# Side-chain changes in a minibinder against a Cohnella hemerythrin-like protein

The target is a hemerythrin-like domain-containing protein from Cohnella.

Target sequence: MVKLHVAINSIEPNEEMREWLLESSVARARQEHEALKEELRSIYDQACNVRNDREEKRLNREIRQLHDCVKLFMKHWAAHTKWEDSELYPQAATYLGAEPDLFMLMEQEYELADQYLRTFMRTLEKAEYPIGREEACKMTAYLIQAYAVLNNRFREEDEIMMDLTDRSNAYGF

Starting binder: RRRRLSVPQLLRLRDRFIELFLRRNAGVSPDSPRGRRAIRLFARIMRVTNRNIDRQIAEDAAEARQ

All structures and outcomes here are computed predictions, not laboratory measurements.

## Leu5 to Phe, Leu13 to Gly, Val48 to Pro

The starting binder, the first template, has no reliable placement on the target, so its Leu5, Leu13 and Val48 have no assignable partners. These changes render it plainly less sticky in the prediction. The variant is also unplaced, so contacts explain nothing, though glycine and proline tend to destabilize helices.

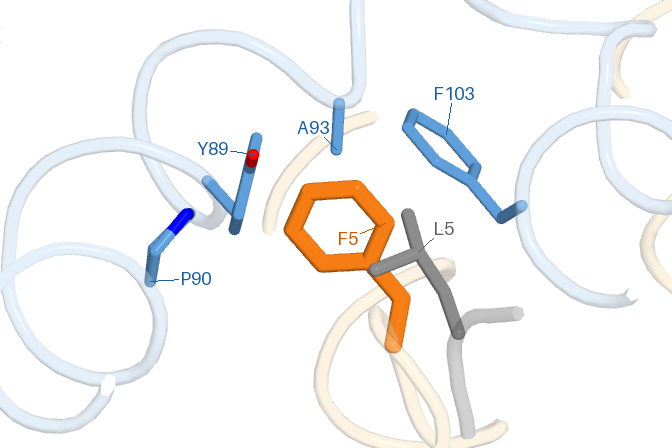
Leu5 to Phe near target Tyr89, Pro90, Ala93 and Phe103, with the old binder laid onto the new pose (old side chain gray, new orange, target residues blue). Dashes in these pictures mark polar contacts in a single prediction; only those that persist from model to model count as bonds in the text.

## Leu5 to Tyr, Phe21 to Tyr, Arg37 to Ala

These binder positions, in the opening loop, first helix and second helix respectively, likewise lack defined partners. The variant's predicted affinity comes out ahead, and it becomes the template. Tyr5 lies against target Asp101, Leu105 and Gln108, Tyr21 against target Phe173, and Ala37 against target Asn169. Added packing probably helps settle the binder, but no single change can be credited.

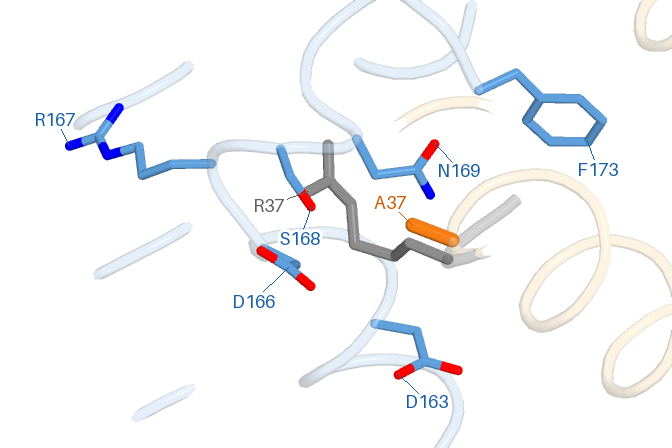
Arg37 to Ala, with target Asp163, Asp166, Asn169 and Phe173.

## Arg16 to Ser, Ile45 to Leu, Ile57 to Arg, Arg65 to Ala

Binder Arg16 forms a salt bridge with target Glu99, and Ile45 rests on target Leu102, Phe103 and Ile160. The binder's Ile57 and Arg65 make no lasting contact. When these changes go in, predicted affinity rises, and all are carried forward. Ser16 only grazes target Glu99, while Leu45 keeps target Phe103 and Ile160. The contacts thin out, leaving the gain unexplained.

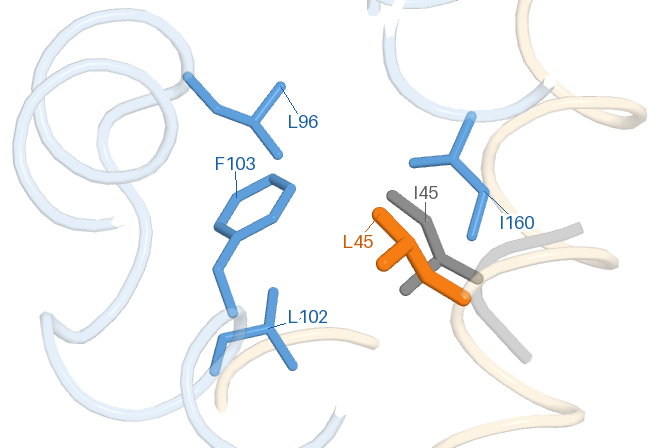
Ile45 to Leu, with target Leu96, Leu102, Phe103 and Ile160.

## Leu13 to Gln, Arg34 to Glu, Asn52 to Glu

Binder Leu13 touches target Glu99, Asp101 and Leu105, and Arg34 hydrogen-bonds to the backbone of target Tyr171. Binder Asn52 hydrogen-bonds to target Glu109 and the backbone of target Leu105. With these changes, computed binding is far weaker than the template's. No dependable pose remains. Losing a hydrophobic side chain while adding carboxylates against an acidic surface is a plausible cause.

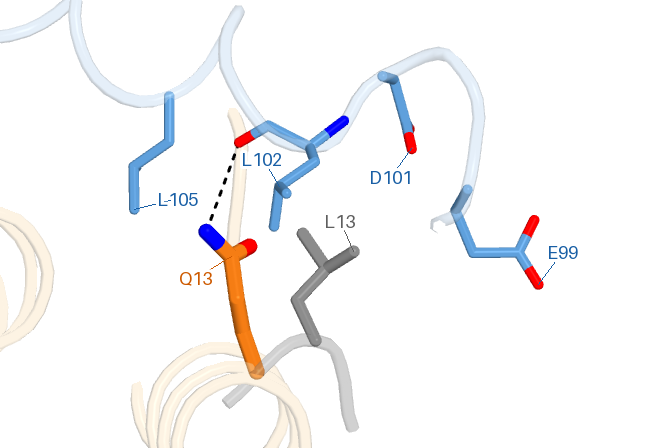
Leu13 to Gln, with target Glu99, Asp101, Leu102 and Leu105.

## Leu20 to Tyr, Ala37 to Thr, Val48 to Asn

Binder Leu20 nestles against target Leu96, Ala98 and Phe173, Ala37 against target Asn169, and Val48 against target Leu105, Met106 and Glu109. Together, the changes are a large predicted setback. The model cannot place the variant. Tyrosine may crowd the leucine site, and asparagine may sit poorly on a largely nonpolar patch.

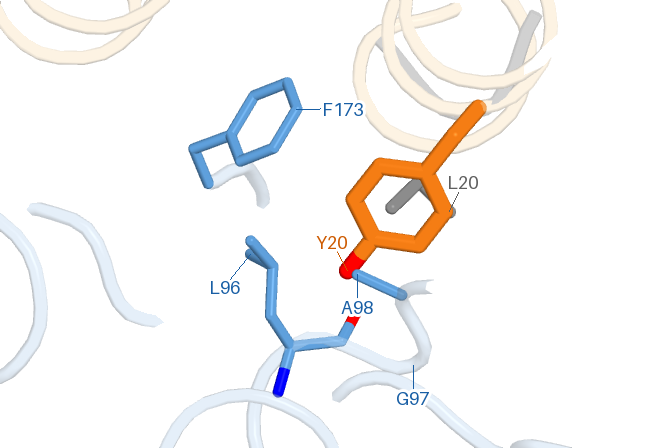
Leu20 to Tyr, with the variant laid onto the earlier pose beside target Leu96, Gly97, Ala98 and Phe173.

## Arg1 to Glu, Ser16 to Tyr, Phe17 to Leu, Leu45 to Ile

Binder Arg1 has no steady partner, and Ser16 brushes target Glu99. Binder Phe17 contacts target Leu102 and Phe173, and Leu45 contacts target Phe103 and Ile160. The changes leave the binder plainly less sticky in the model. Tyr16 gains target Ala98 and Leu102, and Ile45 adds target Met106, but Leu17 no longer reaches target Phe173. The lost aromatic contact may outweigh those additions.

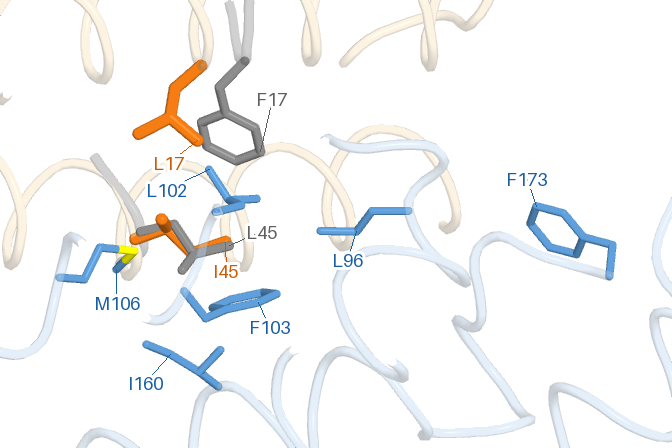
Leu45 to Ile and Phe17 to Leu, with target Leu102, Phe103, Met106, Ile160 and Phe173.

## Arg55 to Met

Binder Arg55, in the second helix, forms a salt bridge with target Glu109. Set against the template, this variant's predicted affinity comes out far behind. Its placement becomes uncertain. Methionine is long and flexible but uncharged, so this isolated change suggests that positive charge matters beside this acidic stretch of the target.

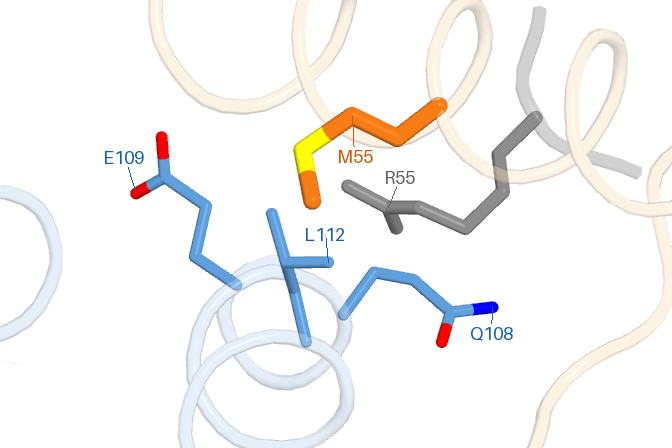
Arg55 to Met, with target Gln108, Glu109 and Leu112.

## Tyr5 to Leu, Thr49 to Ile, Asn52 to His

Binder Tyr5 covers target Asp101, Leu105 and Gln108, Thr49 touches target Leu105, and Asn52 hydrogen-bonds to target Leu105 and Glu109. On making these changes, predicted affinity plainly falls. His52 preserves those hydrogen bonds and Ile49 adds target Leu102, but Leu5 touches only target Asp101 and Met104. Reduced coverage by the loop may contribute, as may Leu45 leaving target Phe103.

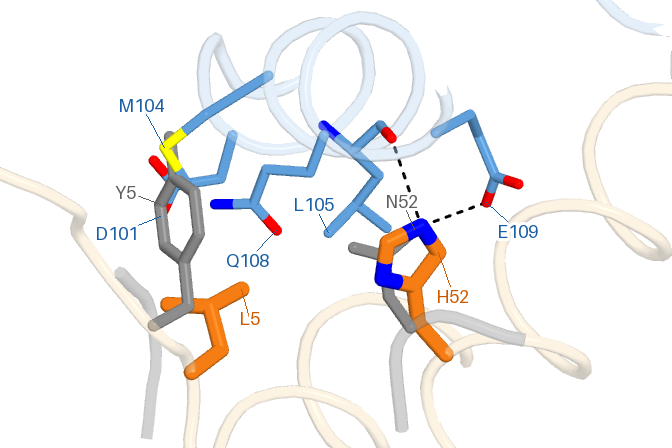
Asn52 to His and Tyr5 to Leu, with target Asp101, Met104, Leu105, Gln108 and Glu109.

## Arg4 to Glu, Leu20 to Pro, Arg47 to His

Binder Arg4 has no lasting partner, Leu20 meets target Leu96, Ala98 and Phe173, and Arg47 skims target Glu156. With these changes, modelled binding is much weaker. No credible pose emerges. Proline probably distorts the first helix where it meets the target, and the binder also loses positive charge.

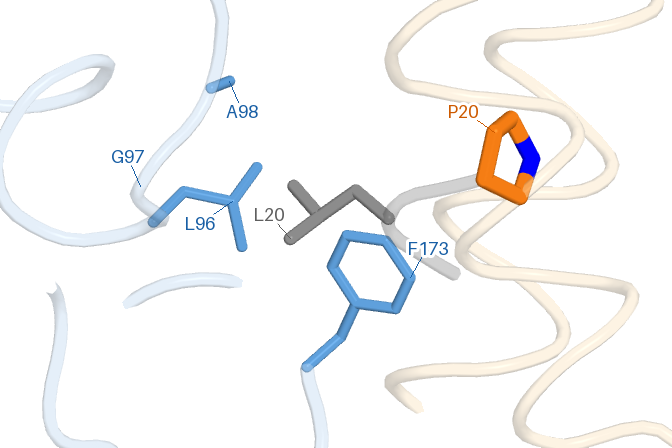
Leu20 to Pro, with the variant laid onto the earlier pose beside target Leu96, Gly97, Ala98 and Phe173.

## Arg2 to Val, Arg3 to Ile, Leu45 to Met, Asn52 to Gln

Binder Arg2 leans on target Gln108, while Arg3 pairs with target Asp101 and hydrogen-bonds through its backbone to target Gln108. Binder Leu45 contacts target Phe103 and Ile160, and Asn52 bonds to target Leu105 and Glu109. The combination is a major predicted setback. The binder loses its defined position, perhaps because the loop sheds its charge pairing or the longer glutamine misplaces the amide.

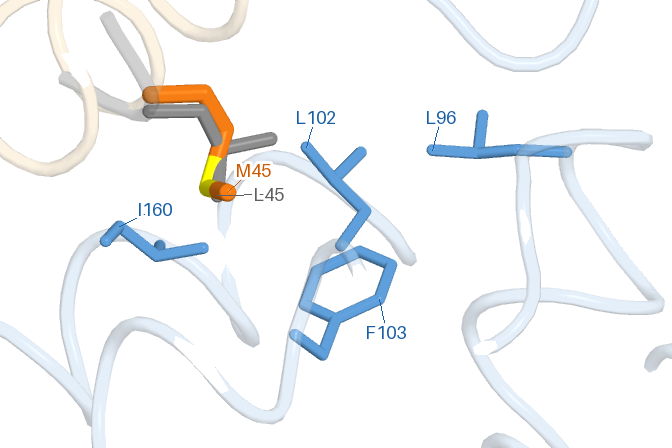
Leu45 to Met, with target Leu96, Leu102, Phe103 and Ile160.

## Arg2 to Tyr, Arg3 to Asp, Arg4 to Asp, Tyr21 to His

In the binder's loop, Arg2 touches target Gln108, Arg3 pairs with target Asp101, and Arg4 has no steady partner. Binder Tyr21 rests on target Phe173. These changes make the binder far less sticky in the prediction. It has no settled pose. The now acidic loop is likely repelled by target carboxylates, although His21 may share responsibility.

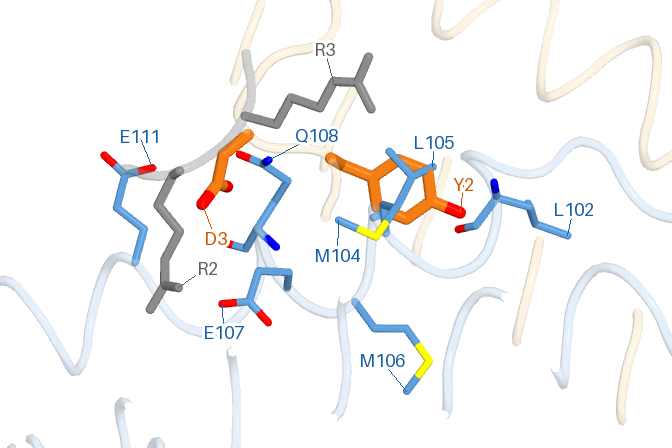
Arg2 to Tyr and Arg3 to Asp, with the variant laid onto the earlier pose beside target Leu102, Met104, Leu105, Gln108 and Glu111.

## Thr49 to Ile

Binder Thr49, in the second helix, touches target Leu105. The variant's computed affinity comes out ahead, and it becomes the template. Ile49 reaches both target Leu102 and Leu105, and binder Ser16 gains a hydrogen bond to target Glu99. Isoleucine keeps threonine's branching but replaces its hydroxyl with hydrocarbon, which probably suits these leucines. The earlier loss with Ile49 therefore likely arose from its companions, Leu5 or His52.

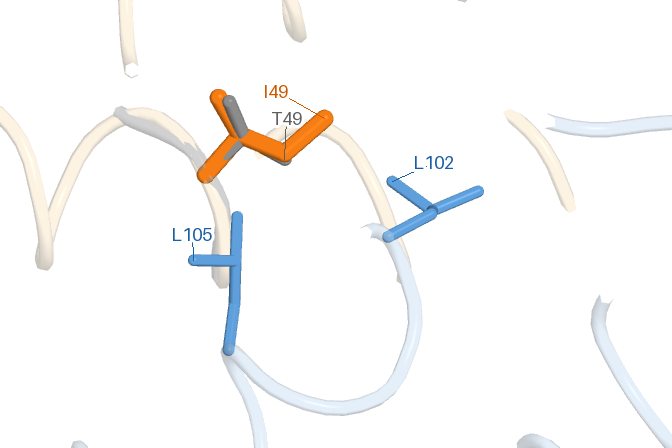
Thr49 to Ile, with target Leu102 and Leu105.

## Gln9 to Glu, Glu59 to Ile

Neither Gln9, in the binder's first helix, nor Glu59, in its second, steadily touches the target. When both are changed, predicted affinity rises, and this variant becomes the template. The new residues make no lasting contact either, and the contacts do not explain the gain. Binder Arg55 gives up its salt bridge to target Glu109 but pairs with target Glu111.

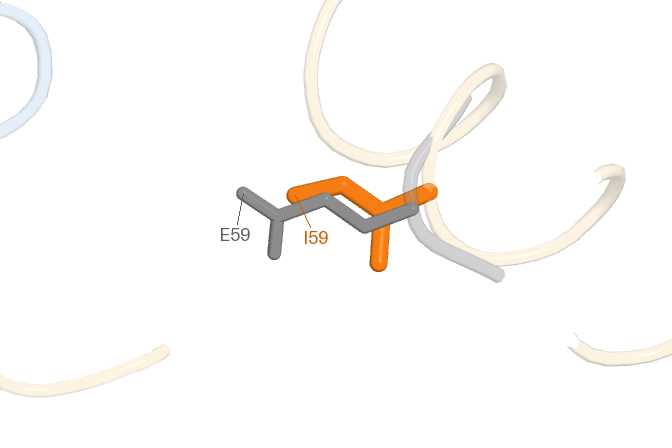
Glu59 to Ile, with no target residue close enough to be drawn.

## Leu45 to Met

Binder Leu45 sits against target Phe103 and Ile160. With methionine here, predicted binding is about equal to the template's, and leucine stays. Met45 keeps target Phe103 and exchanges target Ile160 for Leu102. This site apparently accepts either hydrophobic shape, which suggests that the other changes drove the earlier large loss involving Met45.

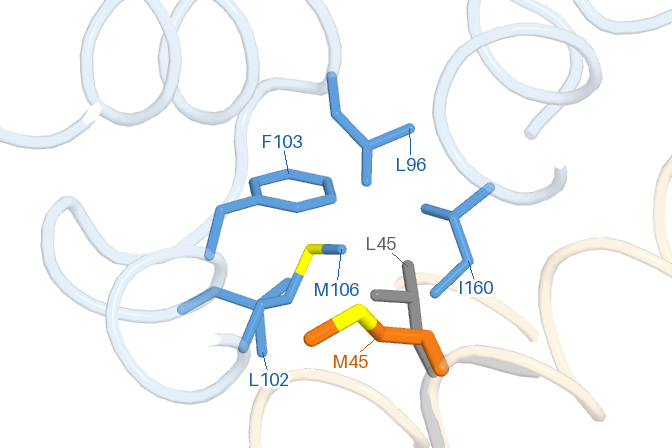
Leu45 to Met, with target Leu96, Leu102, Phe103, Met106 and Ile160.

## Leu20 to Gly, Asn52 to Tyr

Binder Leu20 contacts target Leu96, Ala98 and Phe173, and Asn52 hydrogen-bonds to the backbone of target Leu105. Introduced together, the changes are a severe predicted setback. Gly20 scarcely reaches target Leu96 and Gly97, and Tyr52 bonds to the backbone of target Met106 instead. Binder Phe17 and Tyr21 both lose target Phe173, suggesting that the hydrophobic cluster around Leu20 has loosened.

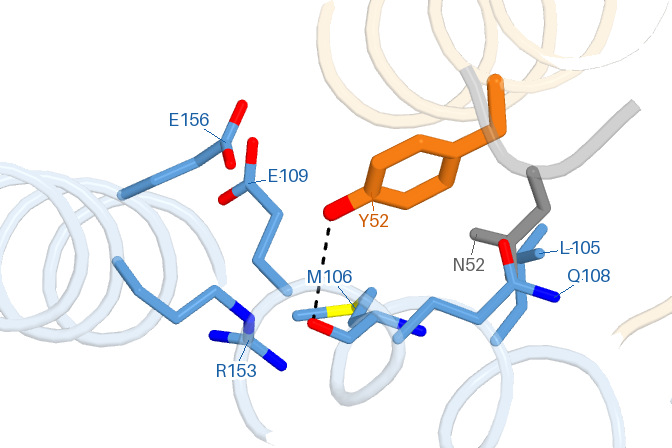
Asn52 to Tyr, with target Leu105, Met106, Gln108 and Glu109.

## Leu41 to Lys, Arg55 to Tyr

Binder Leu41 lies against target Asp163, Leu164 and Phe173, and Arg55 pairs with target Glu111. The changes render the binder much less sticky in the model. The pose shifts, leaving Lys41 without a steady partner. Tyr55 finds target Glu109, Leu112, Val149 and Asn152, but these contacts apparently cannot replace the lost hydrophobic packing and salt bridge.

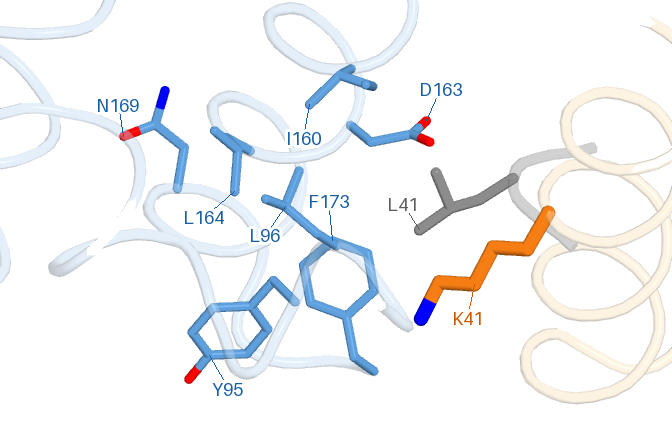
Leu41 to Lys, with target Leu96, Ile160, Asp163, Leu164 and Phe173.

## Ser16 to Arg, Asn52 to Leu

Binder Ser16 hydrogen-bonds to target Glu99, and Asn52 to the backbone of target Leu105. The variant's predicted affinity falls far behind the template's. Arg16 forms a salt bridge with target Glu99, while Leu52 touches target Leu105, Gln108 and Glu109 without the hydrogen bond. That loss may matter, but His52 kept the bond in a variant that also ranked lower, so fit may count too.

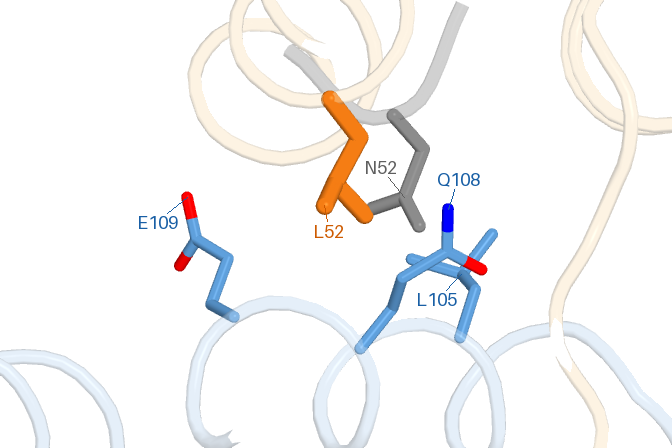
Asn52 to Leu, with target Leu105, Gln108 and Glu109.

## Tyr5 to Leu, Leu20 to Tyr, Leu41 to Arg, Asn52 to Leu

Binder Tyr5 and Asn52 both contact target Leu105 and Gln108, while Leu20 and Leu41 share target Phe173. When all are replaced, predicted affinity drops sharply. The model finds no trustworthy arrangement. Disturbing both patches at once is the likely reason, though the individual costs cannot be separated.

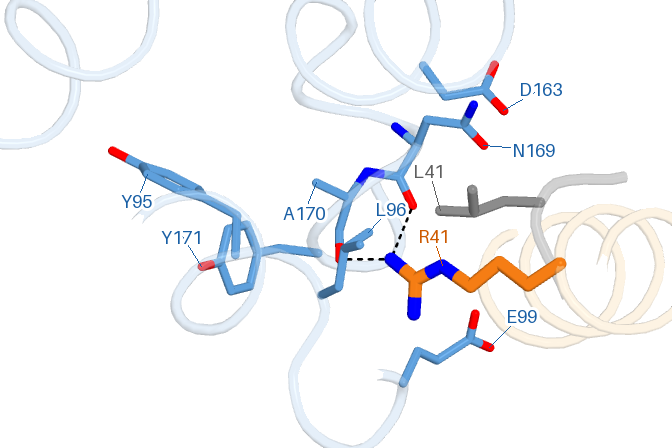
Leu41 to Arg, with target Tyr95, Leu96, Glu99, Asp163 and Tyr171.

## Tyr5 to Phe, Leu10 to Ser, Arg34 to Lys

Binder Tyr5 contacts target Asp101, Leu105 and Gln108, Leu10 contacts target Leu105, and Arg34 contacts target Tyr171 and Gly172. With these changes, computed binding is plainly weaker. Phe5 retains tyrosine's partners, Ser10 still touches target Leu105, and Lys34 keeps only target Tyr171. Serine offers less nonpolar surface, a possible cause, and binder Leu45 also loses target Phe103.

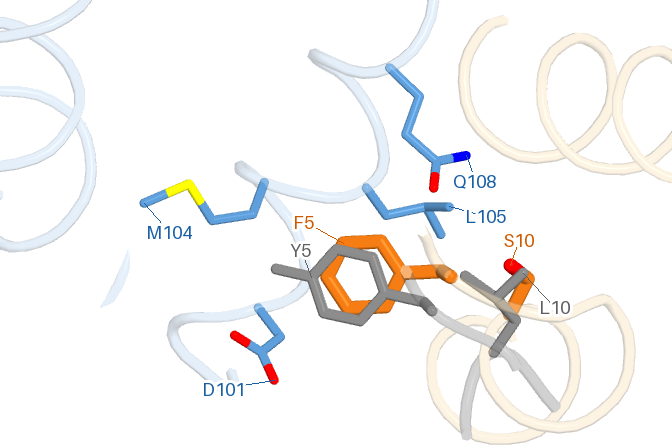
Tyr5 to Phe and Leu10 to Ser, with target Asp101, Met104, Leu105 and Gln108.

## The final design

The best design is the template formed by Gln9 to Glu and Glu59 to Ile. It also carries Tyr5, Ser16, Tyr21, Ala37, Leu45, Ile49, Arg57 and Ala65. It has a confidently modelled interface and is predicted to bind far better than the start.

Final binder: RRRRYSVPELLRLRDSFIELYLRRNAGVSPDSPRGRAAIRLFARLMRVINRNIDRQRAIDAAEAAQ

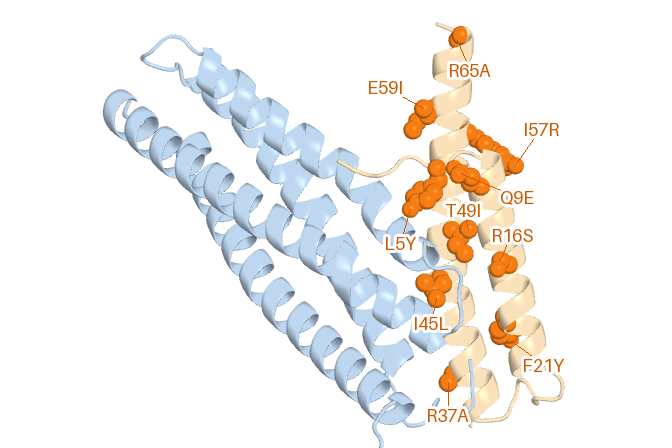
The whole final complex, with the target pale blue, the binder pale orange and side chains that differ from the start as orange spheres.

## What the target wants from a binder

The predictions favor hydrophobic coverage of two patches. Around target Leu102, Phe103, Leu105, Met106 and Ile160, the binder presents Leu10, Leu13, Leu45, Val48 and Ile49. Isoleucine outperforms threonine at 49, while leucine and methionine serve about equally at 45. Around target Leu96 and Phe173, it presents aromatic Phe17 and Tyr21 with aliphatic Leu20 and Leu41.

At the acidic rim, the predictions favor arginine. Binder Arg3 pairs with target Asp101, Arg12 with target Glu99, Arg40 and Arg44 with target Asp163, Arg51 with target Glu109 and Glu156, and Arg55 with target Glu111. Of these, only Arg55 is tested alone. Binder Tyr5 and Asn52 are also worth keeping beside target Leu105 and Gln108, although their replacements always come with other changes.

The predictions disfavor glycine or proline in the contacting helices, polar or charged replacements for the hydrophobic residues, an acidic opening loop, and loss of charge at binder position 55. An added contact or salt bridge does not by itself ensure stronger predicted binding.